Antibody variants against a carrier domain-containing protein

The target is a carrier domain-containing protein, or possibly one domain of it: MTAPLPDALDDLVLRHVAAALGIAPADVDPTGDLAGLGLGSVQVLALLGDLEDALGVDLDPEAVVDNPTPRALAEHLRSVVDVPGTAA

The starting antibody Fv, numbered sequentially along each chain, is: VH: QVQLVQSGAEVKKPGASVKVSCKASGYTFIDGALHWVRQAPGQGLEWMGRIVTIVGLAKYAPRLQDRVTMTRDTSTSTVYMELSSLRSEDTAVYYCARLAKSPKYDDYWGQGTTVTVSS VL: DVVMTQSPLSLPVTLGQPASISCKSSQSLVSSAGKTRLNWFQQRPGQSPRRLIYEASNRASGVPDRFSGSGSGTDFTLKISRVEAEDVGVYYCMQDLNGTATFGQGTRLEIK

Predicted starting complex, target first:
């Protein structure tokens, strides 16, 4: 099975998760829970702040609870960026 | 060093269009939204819109949404703002800006582009 | 759309005296994350705008401590404890909730 090419939001999330972990983006499991990848709660909040800044949106910290993997978070971000005037 | 360098001054007639460019350097272009803000002579700041550079999606001020288009070219790290159906009240300095959402990041403003709309 | 209303629009102040600028929004500026999306900018004559305050009350880097912001929900205030000559300019509040932004009309501060 050929995995779909990551879109720009998948790449954005993977780059910021990788930076927080000090590893290459290619080494981040996009389907692994962020806590299981080694991000503590402080790093998750910092990650959300970085994503808010990159995308110009407001993100609810509960978004990580509801979307706990890099892939799920990226899909959530796509919905937030595409919908006018909606807070995350 | 983060820089936003804008294209030069424009003089236009009513009914024409103008396209202003903003070239970014000194940071990862796709990690940041770029905003356009204009200021008519002697007047306040008016937010025109912003583009999320990684996906190329923009939101516009409701007053302008029928006439403004924002685009980007990731290969040149450049954002464009095009304003159509120009009127004399569109005479202003047009700024691109990287405006932070969190205290971790700084703001950066382009030098401004004067657009004059006259008969 | 959010409307931002500043008062006063013109503020003459004696050097060394305090100044206070009000900003009201047409709706709450509290995001789903609990952050208050209200900012203050200063524009000195002939310069691009500079952020003074983010999230209603936090000074941006390099901003002197004579500047302070306060307020919540829809009502906000910028205060300058002792106005200095370099403070001449126009002050704007700006909301940046939900991926958009709106500036207030501006308050021109002048030394009388």
């Amino acid at each position: 099975m050929t995995a779909p090419l990551p879109d720009a939001l998948d790449d954005l999330v993977l780059r910021h998760v990788a930076a927080a972990l000090g590893i290459a983006p290619a080494d981040v499991d996009p389907t692994g829970d962020l806590a299981g990848l080694g991000l503590g709660s402080v790093q998750v909040l910092a990650l959300l702040g970085d994503l808010e800044d990159a995308l110009g949106v407001d993100l609810d910290p509960e978004a990580v609870v509801d979307n706990p993997t890099p892939r799920a978070l990226a899909e959530h971000l796509r919905s937030v960026v595409d919908v006018p005037g909606t807070a995350a | 060093q983060v820089q936003l360098v804008q294209s030069g001054a424009e003089v236009k007639k009513p009914g024409a269009s103008v396209k202003v460019s903003c070239k970014a350097s000194g940071y990862t272009f796709i990690d940041g939204a770029l905003h356009w803000v204009r200021q008519a002579p002697g007047q306040g700041l008016e937010w025109m819109g912003r583009i999320v550079t990684i996906v190329g999606l923009a939101k516009y001020a409701p007053r302008l949404q029928d006439r403004v288009t924002m685009t980007r070219d990731t290969s040149t790290s450049t954002v464009y703002m095009e304003l159509s159906s120009l009127r004399s009240e569109d005479t202003a300095v047009y700024y691109c800006a990287r405006l932070a959402k969190s205290p971790k990041y700084d703001d950066y403003w382009g030098q401004g582009t004067t657009v004059t709309v006259s008969s | 759309d959010v409307v931002m209303t500043q008062s006063p629009l013109s503020l003459p102040v004696t050097l060394g005296q305090p100044a206070s600028i009000s900003c009201k929004s047409s709706q709450s500026l509290v995001s789903s994350a609990g952050k208050t999306r209200l900012n203050w900018f200063q524009q000195r004559p002939g310069q691009s705008p500079r952020r003074l305050i983010y999230e209603a009350s936090n000074r941006a880097s390099g901003v002197p401590d004579r500047f302070s912001g306060s307020g919540s929900g829809t009502d906000f205030t910028l205060k300058i404890s002792r106005v200095e000559a370099e403070d001449v300019g126009v002050y704007y509040c700006m909301q940046d909730l939900n991926g958009t932004a709106t500036f207030g009309q501006g308050t021109r501060l002048e030394i009388k």

The site centres on the target's acidic stretch from Asp50 to Asp58, where a helix runs into a loop. Heavy CDR3 meets Asp50, Asp53 and Asp58, and the light chain meets Glu52 and Asp58. Heavy CDR1 reaches Arg15 and the backbone of Ala54, while heavy CDR2 covers a hydrophobic patch of Ala8, Leu9, Leu12, Leu55 and Val81. All structures and binding outcomes here are predicted, not measured.

Heavy D31W makes a far poorer predicted binder. Heavy Asp31 forms a salt bridge with target Arg15, whereas the tryptophan variant cannot be placed reliably on the target. Either the lost charge or the added bulk could be responsible.

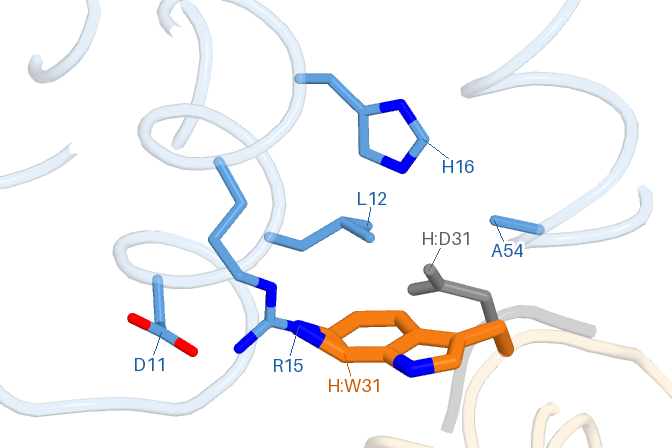
Heavy D31W, with the old side chain gray, the new one orange, and target Asp11, Leu12, Arg15, His16 and Ala54 blue. These views use one predicted model apiece and draw its polar contacts as dashes; the text follows the consensus of the predictions, so the two can differ.

With light A33S, predicted binding is essentially unchanged. This CDR1 alanine only grazes target Leu59, Asp60 and Pro61. Serine hydrogen-bonds to target Glu52, which also gains a salt bridge from light Arg37, but these bonds may do little more than replace bonds to water.

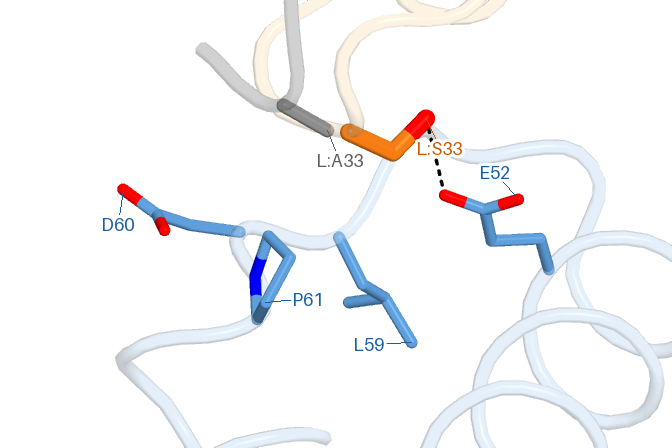
Light A33S beside target Glu52, Leu59, Asp60 and Pro61.

Heavy D31G leaves computed binding about level. The salt bridge to target Arg15 disappears and glycine makes no lasting contact, though heavy Val52 picks up target Val81 and light Arg37 picks up Glu52. Since this background tolerates losing the charge, bulk is the likelier problem with tryptophan.

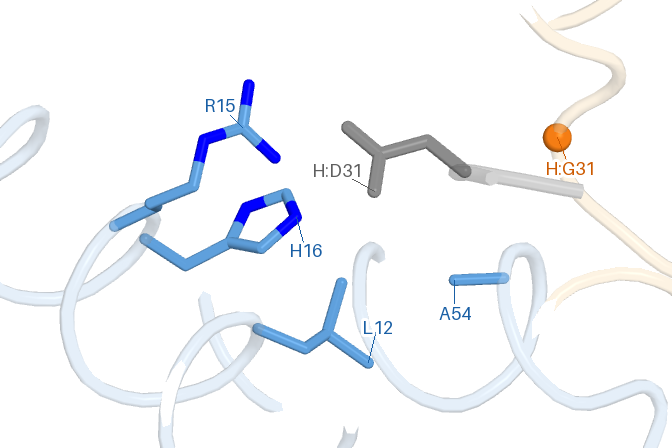
Heavy D31G with target Leu12, Arg15, His16 and Ala54.

Heavy S102A, in CDR3, has little effect on predicted binding. Serine brushes target Gly49 and Asp53, and alanine rests against Gly49, a contact probably too small to matter.

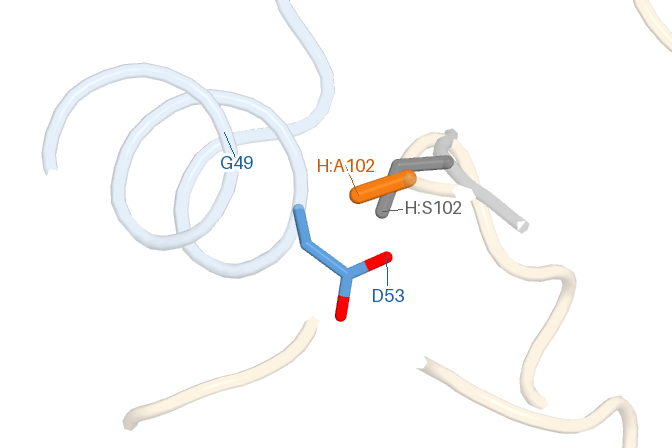
Heavy S102A near target Gly49 and Asp53.

Computed binding goes down with light D96R. This CDR3 aspartate lies at the fringe of target Asp58, so a positive charge might seem suitable, yet the variant has no dependable binding pose. The contacts do not explain why, although a long arginine could disturb neighbouring antibody loops.

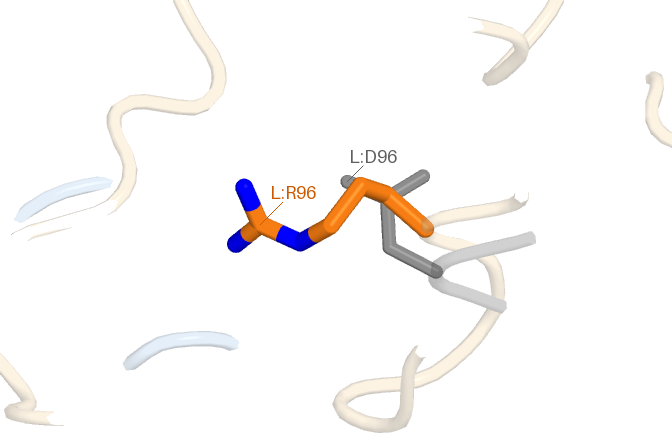
Light D96R, with no target residue close enough to draw.

Light K35F reduces predicted binding. The CDR1 lysine pairs with target Glu52, and with phenylalanine the placement of the antibody becomes uncertain. An uncharged ring presumably offers this acidic edge no substitute for the salt bridge.

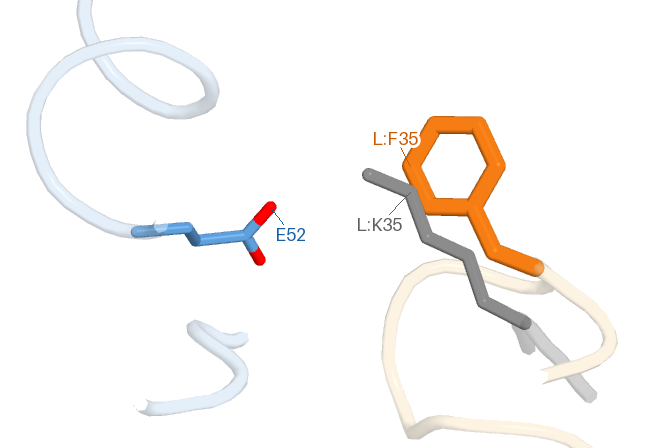
Light K35F beside target Glu52.

The light N98Y variant is neither a better nor a poorer predicted binder. This CDR3 position hydrogen-bonds to target Asp58 through its own backbone, which likely explains the tolerance. Tyrosine keeps that bond and adds packing against Asp58 without evident benefit.

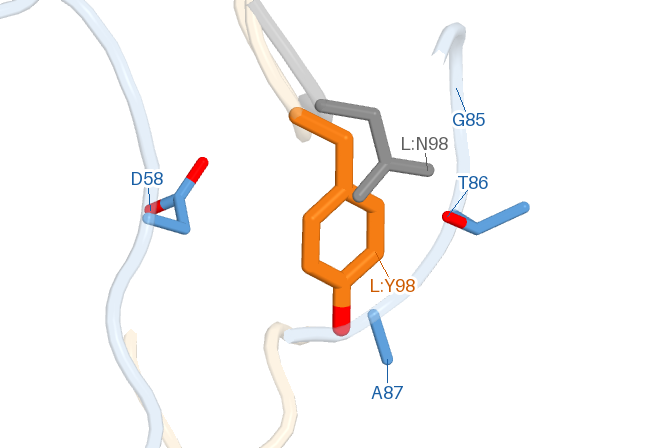
Light N98Y with target Asp58, Gly85, Thr86 and Ala87.

Heavy I30D makes a far better predicted binder and replaces the start as the parent sequence. Isoleucine only skims target Arg15, and aspartate is similarly peripheral to Leu12, Arg15 and Ala54, while neighbouring heavy Asp31 gains packing against Ala54. Such modest contacts do not account for so large a gain. Plausibly, an acid suits the vicinity of Arg15 better than a hydrophobic group does, or helps CDR1 settle.

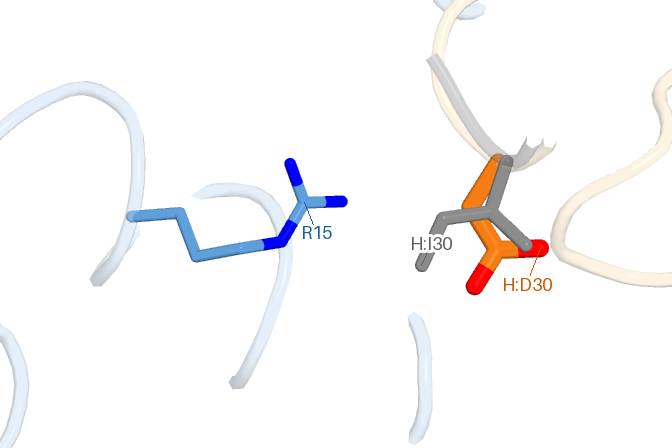
Heavy I30D near target Arg15.

Combining heavy R50L, heavy K101H and light L97H leaves predicted binding much the same. Heavy Lys101 forms a salt bridge with target Asp58; histidine substitutes hydrogen bonds to that residue and keeps the backbone bond to Asp53 and the packing against Gly56 and Val57. The other two positions lose only marginal contacts, and light Asn98 loses its bond to Asp58. Gains and losses may cancel, but the individual effects cannot be separated.

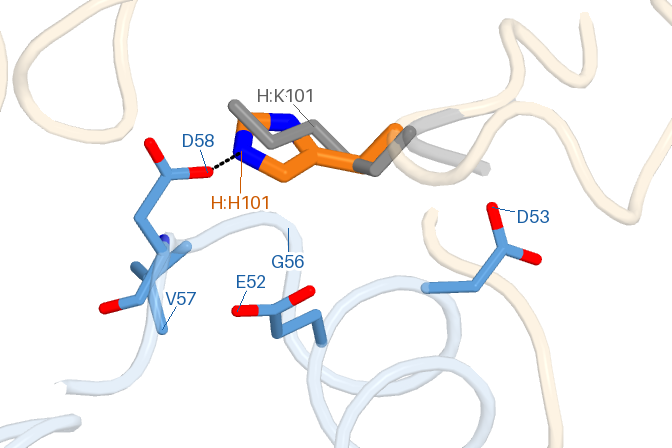
Heavy K101H with target Glu52, Asp53, Gly56, Val57 and Asp58.

With light R37K, computed binding goes down sharply. In the parent sequence this CDR1 arginine bridges both target Glu52 and Asp58, whereas lysine holds only Asp58. The charge is the same, so arginine's reach and broad, branched tip appear to matter. The Glu52 bridge may not be the whole explanation, since earlier variants gain it without benefit.

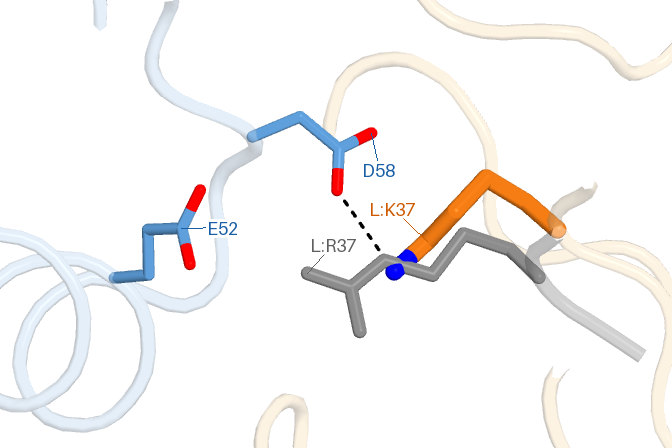
Light R37K beside target Glu52 and Asp58.

Predicted binding holds steady with heavy Y105I. The CDR3 tyrosine hydrogen-bonds to target Asp50 and lies against Asp50 and Asp53, and isoleucine retains only the Asp53 packing. Nearby bonds rearrange, perhaps in compensation: heavy Ser102 engages Asp53 as heavy Arg98 releases it, and the backbone bond to target Ala54 passes from heavy Gly32 to heavy Ala33.

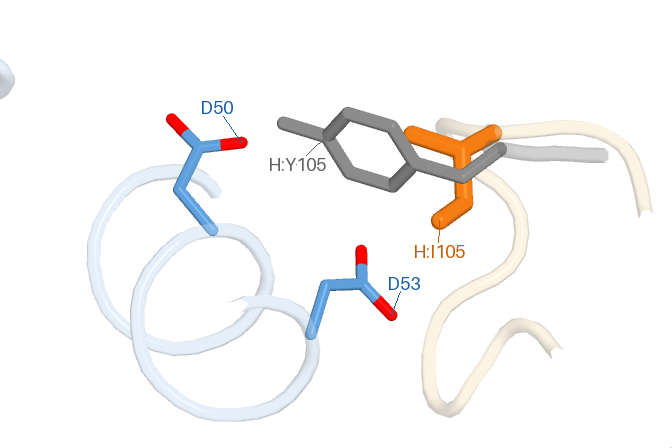
Heavy Y105I with target Asp50 and Asp53.

Heavy S102N improves predicted binding and joins the parent sequence. Where serine hardly reaches the target, asparagine packs against Gly49 and Asp53, hydrogen-bonds to Asp50 and the Gly49 backbone, and bonds to Asp53 through its own backbone. Given the neutral result with alanine, a longer polar side chain seems to be what this helix surface rewards.

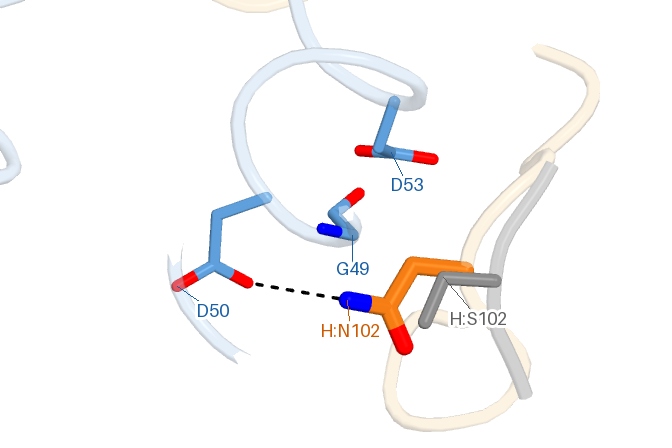
Heavy S102N with target Gly49, Asp50 and Asp53.

Heavy K101I gives a poorer predicted binder. Isoleucine preserves the backbone bond to target Asp53 and the packing against Gly56 and Val57, but forfeits the Asp58 salt bridge, and heavy Asn102 loses its bond to Asp50. Together with the histidine-containing variant, this suggests that heavy position 101 should offer Asp58 a polar partner.

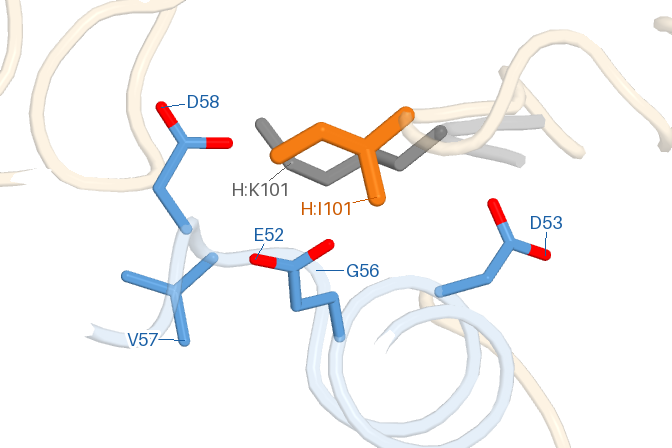
Heavy K101I with target Glu52, Asp53, Gly56, Val57 and Asp58.

Light S32N makes no appreciable difference to computed binding. Serine and asparagine both sit against target Asp60, and the amide finds no new bond from this CDR1 position.

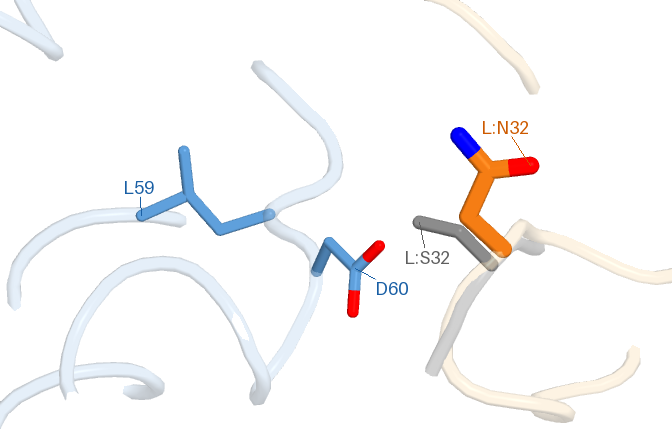
Light S32N near target Leu59 and Asp60.

Computed binding goes up with heavy G32F, which is carried forward. Glycine makes a backbone-to-backbone hydrogen bond with target Ala54, while phenylalanine lies against Asp53. The flanking heavy Asp31 and Ala33 now make backbone bonds with target Ala54 and Asp53 respectively, and heavy Arg50 bonds to the Gly56 backbone. The ring seems to reseat CDR1 on the helix end, outweighing losses that include the salt bridge from heavy Arg98 to Asp53.

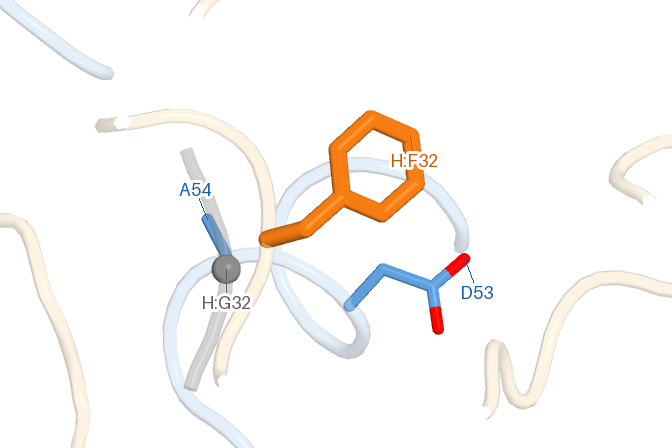
Heavy G32F beside target Asp53 and Ala54.

Heavy T28Y, V52M and A100Y together leave predicted binding about where it is. Heavy Tyr28 turns a glancing contact with target Arg15 into packing, and heavy Met52 reaches Val81 as well as Leu55. Heavy Tyr100 stays as marginal to target Asp53 as alanine, and heavy Arg50 loses its Gly56 bond. As a set, the larger side chains add contact without a net advantage.

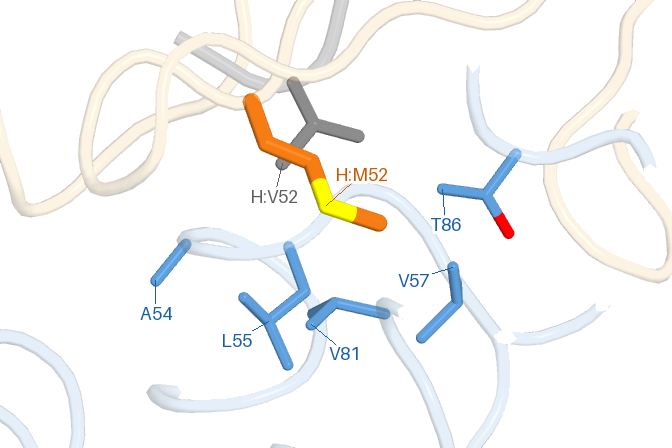
Heavy V52M with target Ala54, Leu55, Val57, Val81 and Thr86.

Heavy D31G, made this time in the current parent sequence, reduces predicted binding. Here the aspartate hydrogen-bonds to target His16 as well as pairing with Arg15. Glycine keeps only the backbone bond to Ala54, although heavy Asp30 takes over Arg15. The same mutation is neutral in the starting design, so the side chain appears to matter more once the altered loop also engages His16.

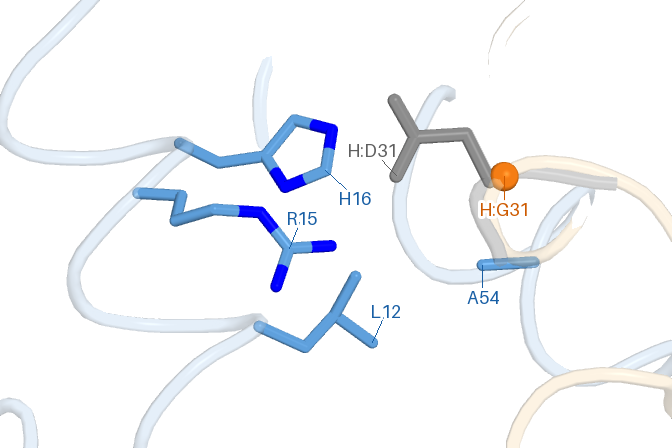
Heavy D31G near target Leu12, Arg15, His16 and Ala54.

The variant with heavy T28N, heavy I54V and light G99N is a better predicted binder, and all three mutations are kept. Like the residues they replace, heavy Asn28 only grazes target Arg15, and light Asn99 only grazes Gly56 and Val57. Heavy Val54 retains target Ala8 but gives up isoleucine's contacts with Leu9 and Leu12. Light Arg37 regains salt bridges to Glu52 and Asp58, so the benefit may be indirect, and no single mutation can be credited.

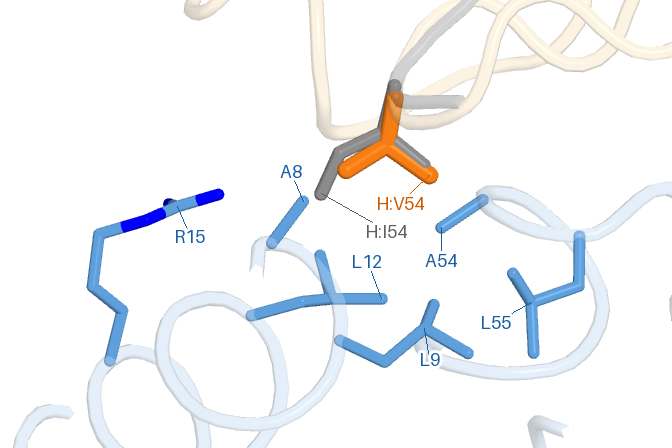
Heavy I54V with target Ala8, Leu9, Leu12, Arg15, Ala54 and Leu55.

The best design overall carries heavy T28N, I30D, G32F, I54V and S102N with light G99N. It is a far better predicted binder than the start, with a confidently modelled interface: VH: QVQLVQSGAEVKKPGASVKVSCKASGYNFDDFALHWVRQAPGQGLEWMGRIVTVVGLAKYAPRLQDRVTMTRDTSTSTVYMELSSLRSEDTAVYYCARLAKNPKYDDYWGQGTTVTVSS VL: DVVMTQSPLSLPVTLGQPASISCKSSQSLVSSAGKTRLNWFQQRPGQSPRRLIYEASNRASGVPDRFSGSGSGTDFTLKISRVEAEDVGVYYCMQDLNNTATFGQGTRLEIK

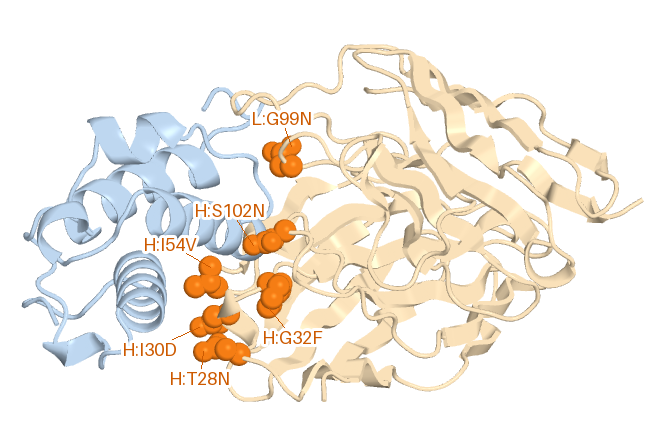
The final complex, with the target pale blue, the antibody pale orange, and side chains that differ from the start as orange spheres.

Against this target, the predictions favor basic and polar side chains along the acidic stretch: arginine at light 37 for target Glu52 and Asp58, lysine or possibly another hydrogen-bonding residue at heavy 101 for Asp58, and asparagine at heavy 102 beside Asp53. Near target Arg15 and His16 the preference reverses, toward aspartates at heavy 30 and 31. Phenylalanine is favored at heavy 32, with the neighbouring backbone bonded to the helix end. Heavy Val52, Val54, Val55 and Leu57 cover the hydrophobic patch, with no sign that larger residues help, and heavy Lys104 pairs with target Asp50, though it is untested.

Light 32, 33 and 98 and heavy 105 each tolerate the substitution tried. The predictions argue against tryptophan at heavy 31, or glycine there in the altered loop, and against hydrophobic replacements for heavy Lys101 and light Lys35. They also disfavor arginine at light 96 and lysine at light 37, so positive charge seems to suit this acidic surface only where its position and shape fit.